Q: The target is a phage PVL protein from an unclassified Sepunavirus, possibly just one domain of it, and the binder is an antibody Fv.

Target sequence: MVKIKRKIEMALPELIEYVWKNNIKEKTFYSNLDNSCVRFNRFQTVFIDDPINKDETFTVEVEEEITEKTKLDSVLEIYTNLDYTKSKFPDIHKSVSINDILGYTSNRIVTKCIYLVNEDDTMTLIWKDGELVK

Starting Fv: VH: EVQLVQSGAEVKKPGESLKISCKGSGYTFTDYLIGWVRQMPGKGLEWMGIIDPDDSDARYSPSFQGQVTISADKSISTAYLQWSSLKASDTAMYYCARLRLSDTSFDFWGQGTLVTVSS VL: DIQMTQSPSSLSASVGDRVTITCRASQSVRRFVNWYQQKPGKAPKLLIYAASSLQSGVPSRFSGSGSGTDFTLTISSLQPEDFATYYCQQSYSLPITFGQGTKVEVK

Structure prediction before any mutation:
């Protein structure tokens, strides 16, 4: 199943719960406000090295399995047009789900595959011939 | 240099048959589709159909289905448009144009063949 | 079938004017709209393909924009050789269809 990396903002209680539930070890997080430090050792012990205000948030990179409903920042669709059977056509979509792309098609347009365009300009195949890539 | 050269102007009577030609040169003929476009005097452009010269697969506009025949002979890089029985309403300029598959545009056009059908 | 509706049907303009011609598709054609110029007694000439891409050999004063259903051809500074009839055309789906044309005339 294809996963995307997503940056989300967490308050301190959320951060601690996330780290413990996901077995994350030996990692330090810095507050978005003032770089106040919260760290976890190899036993997942939390150390709050600086004062943390209630409203402070931490940016955490999480992995998320995609679905056909997940909004994706940049995707490349490859489709065929049954009227022009020798050609494949690329189309770039921004801020859409797979379902949005499939809803944009007609009975003459067949989406063949969809690629996620990553931040480093590589592409990851995420959907092909009617199914999410496993 | 890419060229599409069409056969010369025709003056015909209703009921006569006609076959006009479009010869491509300066490119690989079978890499492009060939389309036919009608322009009646003082009017706009009307798509009649396209053909893949490689396998002779022709597709027609509903308005022209059964009214004309589109064919091609890839051995001489030529596409054809033909009528079995012309009508006075067939009086028009007829263009061939090649269709670029990457963007489905008509990137080169023939000079046109004027067909006049009158009694 | 996808209808292509051009506006205006004709316009009068002077050399140096900015000219804008619009084309509306009856349903989405994504970016598969092409623009052609035709002078009297001549074959059409491709100007713009894929909504906004300039065909080789076409002056940069021509530009196209749009996606989906609404498309625009713009001539930034009209030249004497630009007095002609302009057609939009969709090629997203067969049958291929053209707009009715826009005649650009000298004022």
């Amino acid at each position: 199943m294809v996963k995307i990396k997503r940056k989300i903002e967490m308050a301190l209680p959320e951060l601690i719960e996330y780290v413990w539930k996901n077995n994350i070890k030996e990692k330090t997080f810095y507050s978005n406000l003032d770089n106040s430090c919260v760290r976890f050792n190899r036993f997942q012990t939390v150390f709050i090295d600086d004062p943390i205000n209630k409203d402070e948030t931490f940016t955490v990179e999480v992995e998320e399995e995609i679905t056909e409903k997940t909004k994706l920042d940049s995707v490349l669709e490859i489709y065929t047009n049954l009227d022009y059977t020798k050609s494949k056509f690329p189309d770039i979509h921004k801020s859409v789900s797979i379902n949005d792309i499939l809803g944009y098609t007609s009975n003459r347009i067949v989406t063949k595959c969809i690629y996620l365009v990553n931040e480093d300009d590589t592409m990851t195949l995420i959907w092909k011939d009617g199914e999410l890539v496993k | 240099e890419v060229q599409l050269v069409q056969s010369g102007a025709e003056v015909k009577k209703p009921g006569e048959s006609l076959k006009i030609s479009c010869k491509g040169s300066g490119y690989t003929f079978t890499d492009y589709l060939i389309g036919w476009v009608r322009q009646m005097p003082g009017k706009g452009l009307e798509w009649m159909g396209i053909i893949d010269p490689d396998d002779s697969d022709a597709r027609y506009s509903p308005s022209f289905q059964g009214q004309v025949t589109i064919s091609a002979d890839k051995s001489i890089s030529t596409a054809y448009l033909q009528w079995s029985s012309l009508k006075a309403s067939d009086t028009a300029m007829y263009y061939c144009a090649r269709l670029r598959l990457s963007d489905t545009s008509f990137d080169f056009w023939g000079q046109g063949t004027l067909v006049t059908v009158s009694s | 079938d996808i209808q292509m509706t051009q506006s205006p049907s004709s316009l009068s303009a002077s050399v140096g004017d900015r000219v804008t011609i619009t084309c509306r598709a009856s349903q989405s054609v994504r970016r598969f709209v092409n623009w052609y110029q035709q002078k009297p007694g001549k074959a059409p000439k491709l100007l713009i393909y894929a909504a906004s891409s300039l065909q080789s050999g076409v002056p940069s004063r021509f530009s196209g924009s749009g996606s989906g259903t609404d498309f625009t051809l713009t001539i930034s500074s009209l030249q004497p050789e630009d007095f002609a009839t302009y057609y939009c055309q969709q090629s997203y789906s067969l049958p291929i269809t053209f707009g009715q044309g826009t005649k650009v005339e000298v004022k």

Where is the site?

A: It covers the strands and loop from E77 to H93, plus Y104 to I109, mixing aromatic rings (Y79, Y84, F89) with charges (E77, D91, K86, R108). Target residues have no prefix, while H: and L: mark the antibody's heavy and light chains, each numbered sequentially. All structures and binding outcomes here are computational estimates, not measurements.

Q: What does L:S91→D do in CDR-L3?

A: It is predicted to be severely damaging. Serine's backbone hydrogen-bonds to Y84, whereas the variant has no reliable pose. A charge may be hard to accommodate beside that ring.

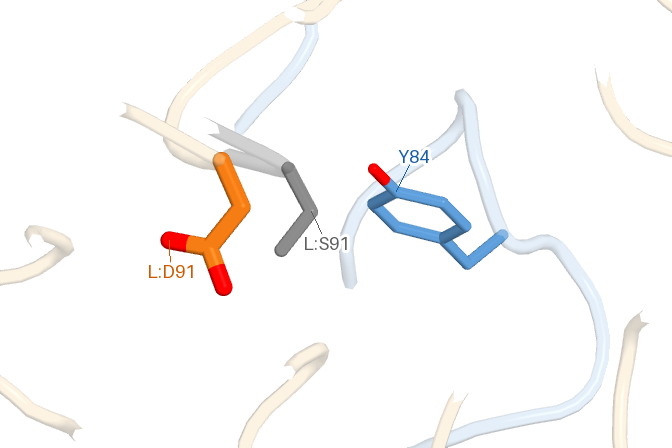
L:S91→D near Y84, with the old side chain gray, the new one orange and target residues blue. Each close-up shows one of several predicted models, with close polar atoms joined by dashes; a bond that most other predictions lack is treated as absent in the text.

Q: And H:D52→E in CDR-H2?

A: It ranks about the same. The longer glutamate gives up packing against K86 but keeps the salt bridge, so the starting design remains the current lead.

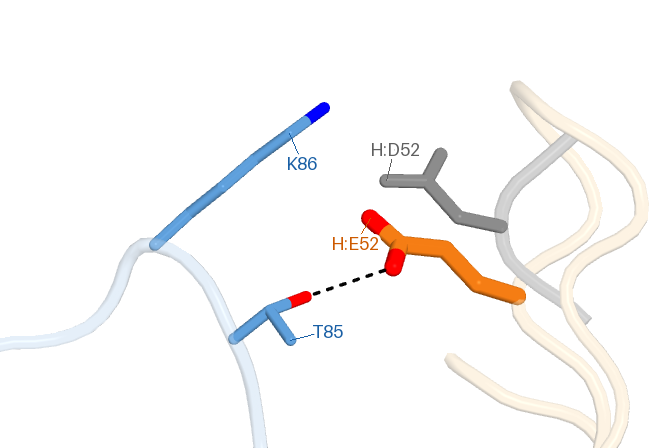
H:D52→E beside target T85 and K86.

Q: What about L:S93→L in CDR-L3?

A: This variant outperforms the start in silico and becomes the current lead. Serine only grazes D83, while leucine packs against R108, plausibly along the hydrocarbon part of its side chain. H:D55 also gains a salt bridge to K86.

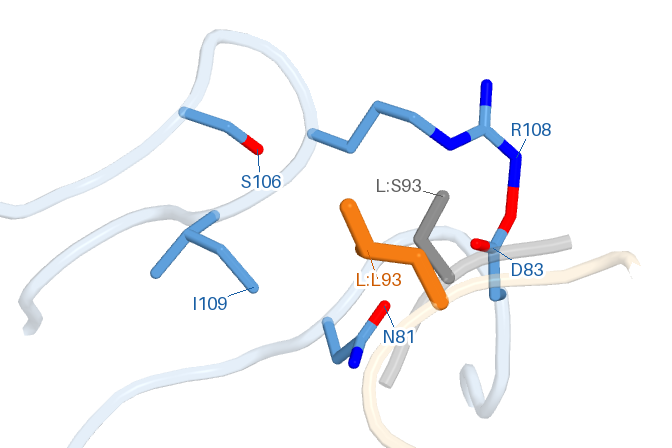
L:S93→L with target N81, D83, R108 and I109.

Q: How does H:S102→P in CDR-H3 fare together with L:S91→V?

A: The modelled interaction gets stronger, and both edits are carried forward. Proline packs on F89, which serine hardly reaches, and valine retains the backbone hydrogen bond to Y84. H:L101 gains packing on S87, although H:T104 leaves F89 and L:S28 leaves Y104. Proline may steady the loop, but the credit cannot be divided between the edits.

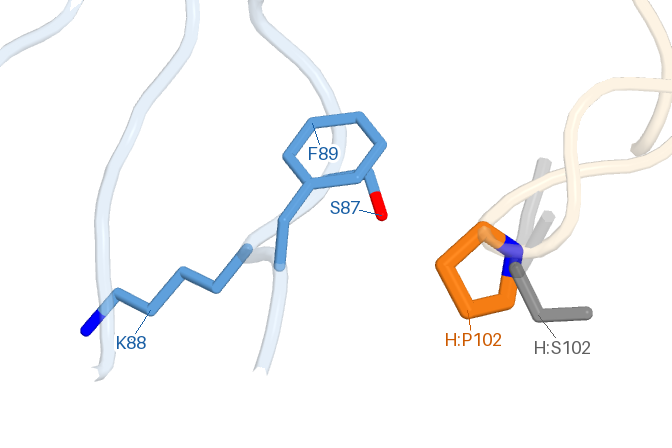
H:S102→P beside target S87, K88 and F89.

Q: What happens with H:L33→M in CDR-H1?

A: It is predicted to be tolerated, with no gain, and is not kept. Either hydrophobic side chain merely brushes Y84. The backbone hydrogen bond from L:L94 to R108 disappears without evident cost.

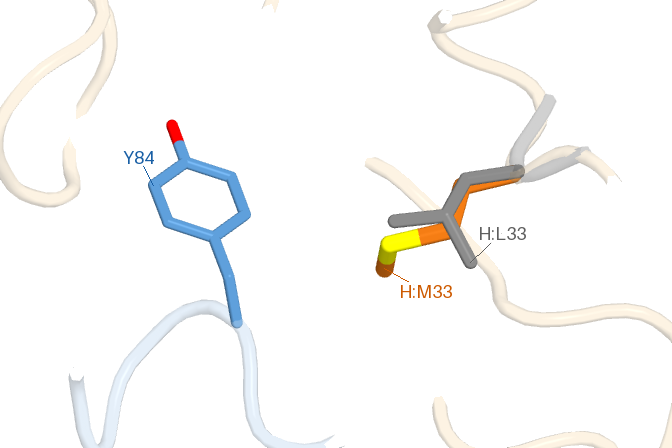
H:L33→M near target Y84.

Q: And L:I96→L in CDR-L3?

A: The variant ranks worse. Both isomers make only slight contact with Y84, but H:L99 and L:L94 lose their packing on that ring, and H:L101 comes off S87. Isoleucine's shape may support the neighbouring residues.

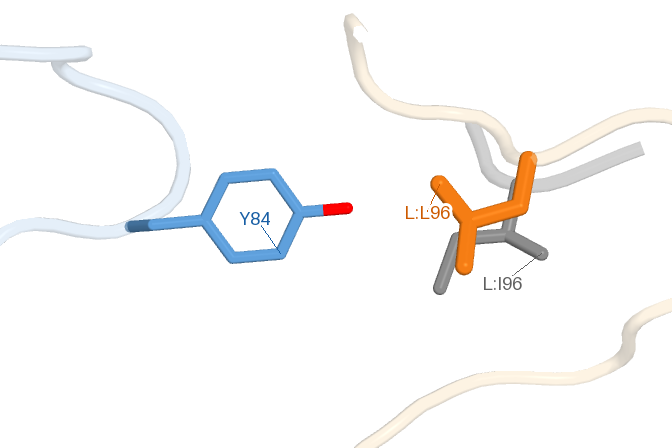
L:I96→L near target Y84.

Q: What does H:P102→F do?

A: It gives a much poorer predicted binder. Proline's packing on F89 gives way to glancing contact with F89 and P90, and H:L101 loses S87. An aromatic ring apparently cannot replace proline's compact fit.

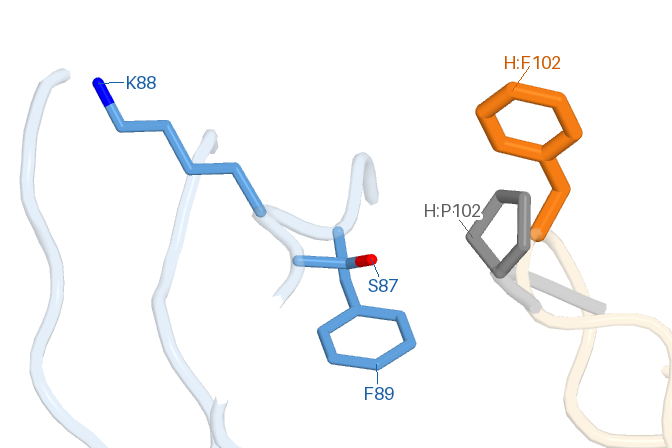
H:P102→F with target S87, K88 and F89.

Q: What about the reversion L:L93→S?

A: It underperforms the current lead in silico. Leucine packs on R108 and I109, whereas serine just skims D83 and R108. This supports a role for hydrophobic bulk here.

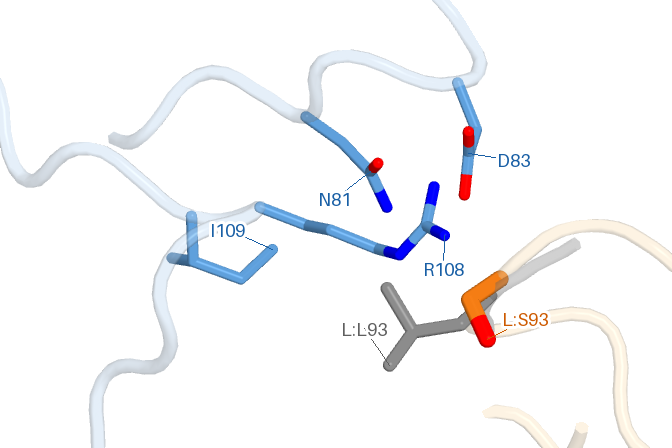
L:L93→S with target N81, D83, R108 and I109.

Q: How does H:P102→T fare?

A: The modelled interaction gets far weaker. Threonine makes no lasting target contact, and H:L101 again loses S87. H:T104 regains F89, which evidently does not make up for losing proline's packing there.

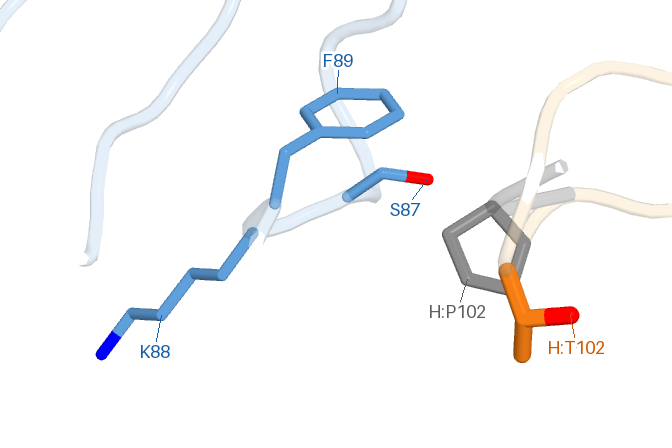
H:P102→T near target S87, K88 and F89.

Q: And H:L101→H in CDR-H3 with L:R31→H in CDR-L1?

A: The pair is predicted to be damaging. Leucine packs across Y84, S87 and F89, but the more polar histidine only grazes S87, and H:P102 loses its packing on F89. L:31 has only faint contacts before and after. That points toward the heavy-chain edit, though neither is tested alone.

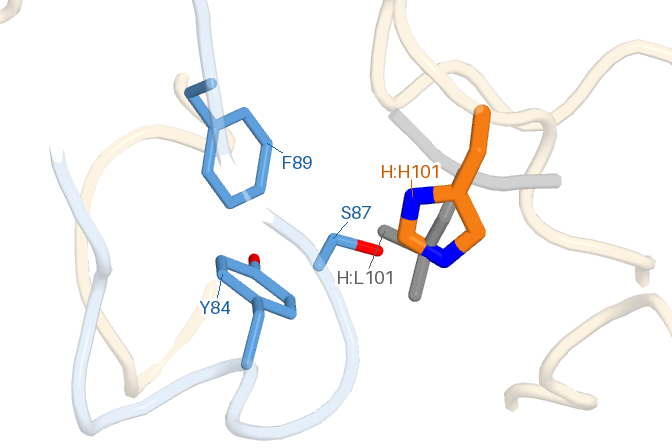
H:L101→H with target Y84, S87 and F89.

Q: What comes of H:P102→R?

A: It ranks worse than the current lead. Arginine hardly meets F89, H:L101 leaves S87, and H:D55 loses its salt bridge to K86. Such different replacements all dislodging H:L101 suggests that proline helps shape the loop.

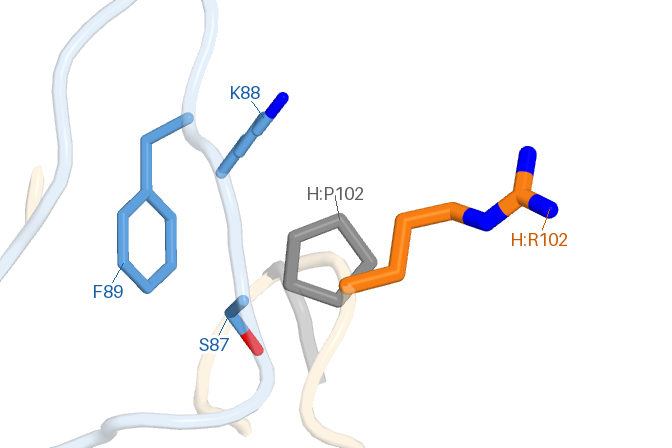
H:P102→R beside target S87, K88 and F89.

Q: What about H:L33→I with L:R30→Y in CDR-L1?

A: The variant underperforms badly in silico. In the current lead, L:R30 forms salt bridges with E77 and D91 and lies against Y79, while H:L33 brushes Y84. No dependable pose emerges for the variant, so its contacts cannot show which edit is responsible.

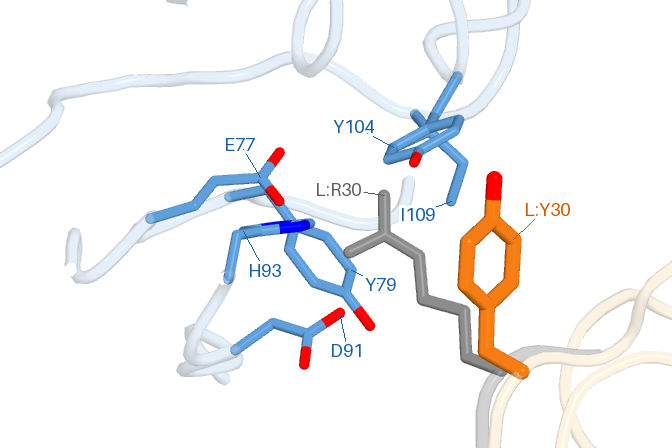
L:R30→Y near target E77, Y79 and D91, with the variant laid onto the earlier design's pose.

Q: And L:R30→Y alone?

A: This too is a far poorer predicted binder. The pose shifts, with tyrosine packing on G103 and Y104 and hydrogen-bonding to the G103 backbone. The salt bridges to E77 and D91 vanish, as do those from H:D52 and H:D55 to K86. Arginine's charge probably anchors the whole orientation.

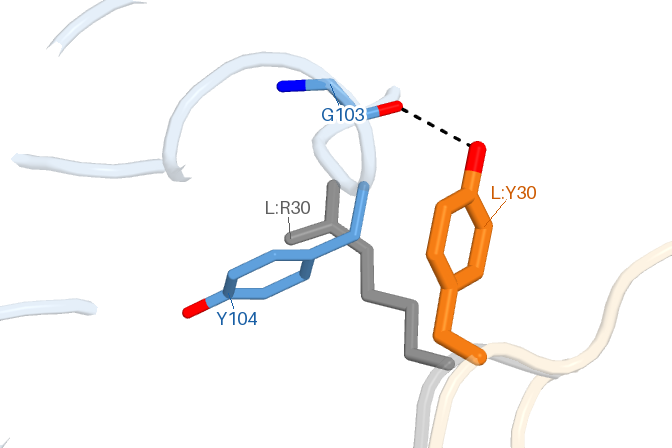
L:R30→Y with target G103 and Y104, with the old binder laid onto the new pose.

Q: How does H:D52→T fare?

A: The modelled interaction is essentially unchanged, and the edit is not kept. Threonine packs on K86 in place of the salt bridge. The charge may be dispensable because H:D55 also pairs with that lysine.

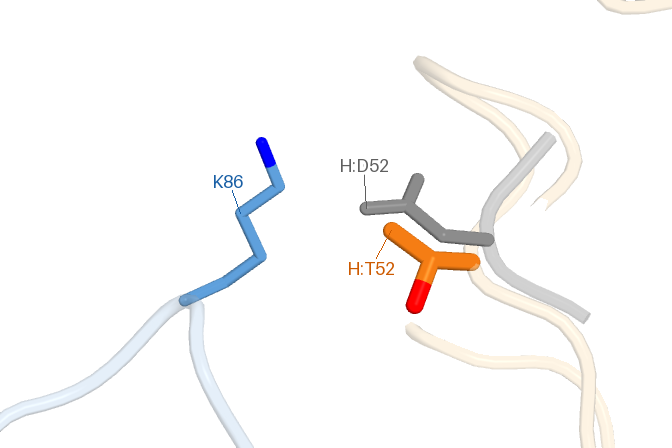
H:D52→T beside target K86.

Q: What about H:L33→A with L:Y92→L in CDR-L3?

A: Predicted binding gets weaker. Alanine loses the faint contact with Y84, while leucine preserves tyrosine's backbone hydrogen bond to N81 and packing on I109. Next door, L:L93 comes off R108, which may contribute, but neither edit can be singled out.

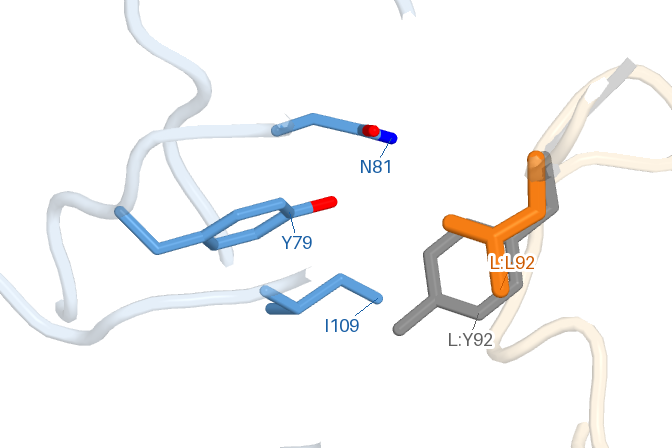
L:Y92→L with target Y79, N81 and I109.

Q: And L:L94→A with L:I96→V, both in CDR-L3?

A: Together they rank far worse. Alanine keeps the contacts with D83 but loses the packing on Y84 and the backbone hydrogen bond to R108, and L:L93 also leaves R108. Valine, like isoleucine, only skims Y84. Shrinking both side chains probably leaves that ring poorly covered.

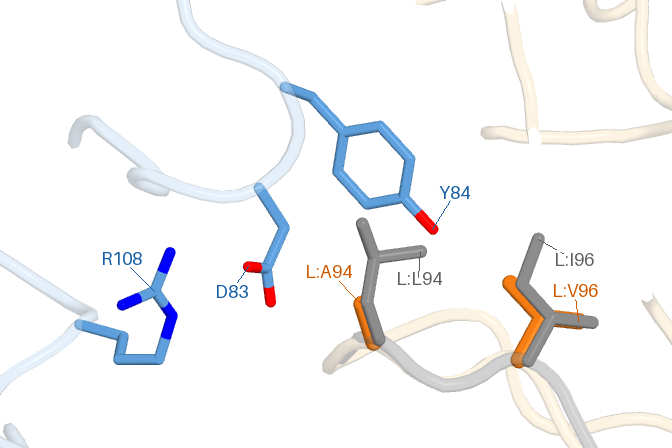
L:L94→A and L:I96→V with target D83, Y84 and R108.

Q: What does L:F32→K do in CDR-L1?

A: It is predicted to be advantageous and joins the current lead. Lysine only lightly contacts Y79 and F89, where phenylalanine packs, so its own contacts do not explain the gain. L:Y92 now packs on Y79 and L:R31 hydrogen-bonds to the I92 backbone, suggesting that the neighbours settle better without the ring.

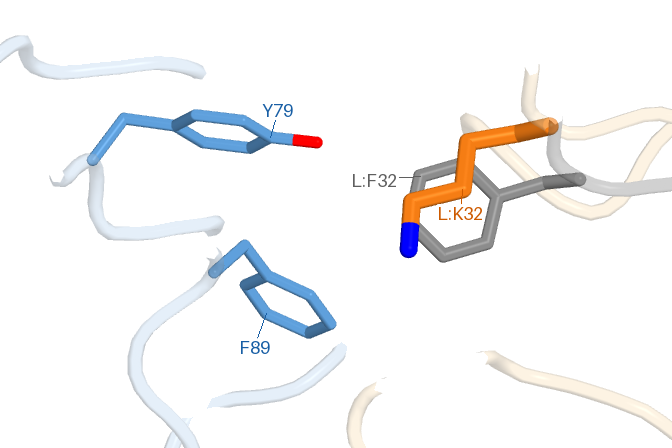
L:F32→K beside target Y79 and F89.

Q: Which design is best overall?

A: The one carrying H:S102→P, L:F32→K, L:S91→V and L:S93→L. It is a far better predicted binder than the start, with moderate confidence in the modelled interface.

Final Fv: VH: EVQLVQSGAEVKKPGESLKISCKGSGYTFTDYLIGWVRQMPGKGLEWMGIIDPDDSDARYSPSFQGQVTISADKSISTAYLQWSSLKASDTAMYYCARLRLPDTSFDFWGQGTLVTVSS VL: DIQMTQSPSSLSASVGDRVTITCRASQSVRRKVNWYQQKPGKAPKLLIYAASSLQSGVPSRFSGSGSGTDFTLTISSLQPEDFATYYCQQVYLLPITFGQGTKVEVK

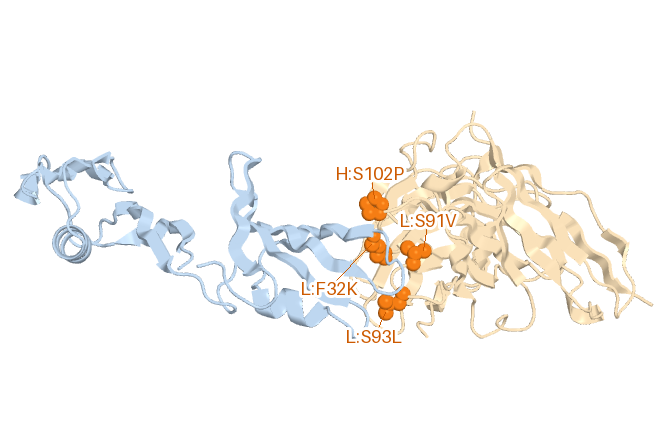
The whole final complex, with the target pale blue, the binder pale orange and side chains that differ from the start as orange spheres.

Q: So what does this target want from a binder?

A: The predictions favor charge pairing around a hydrophobic core. Arginine at L:30 meets E77 and D91, joined at D91 by L:R31 in the final design. An acidic CDR-H2 faces K86, although H:52 tolerates glutamate or threonine.

Y84 is best covered by aliphatic side chains such as H:L99 and L:L94, supported by isoleucine at L:96. F89 suits leucine at H:101 and proline at H:102. Leucine beats serine at L:93, near R108, and lysine beats phenylalanine at L:32, where it seems to let L:Y92 reach Y79.

The predictions argue against aspartate at L:91, tyrosine at L:30, replacing H:P102 with phenylalanine, threonine or arginine, and shrinking L:94 and L:96 together.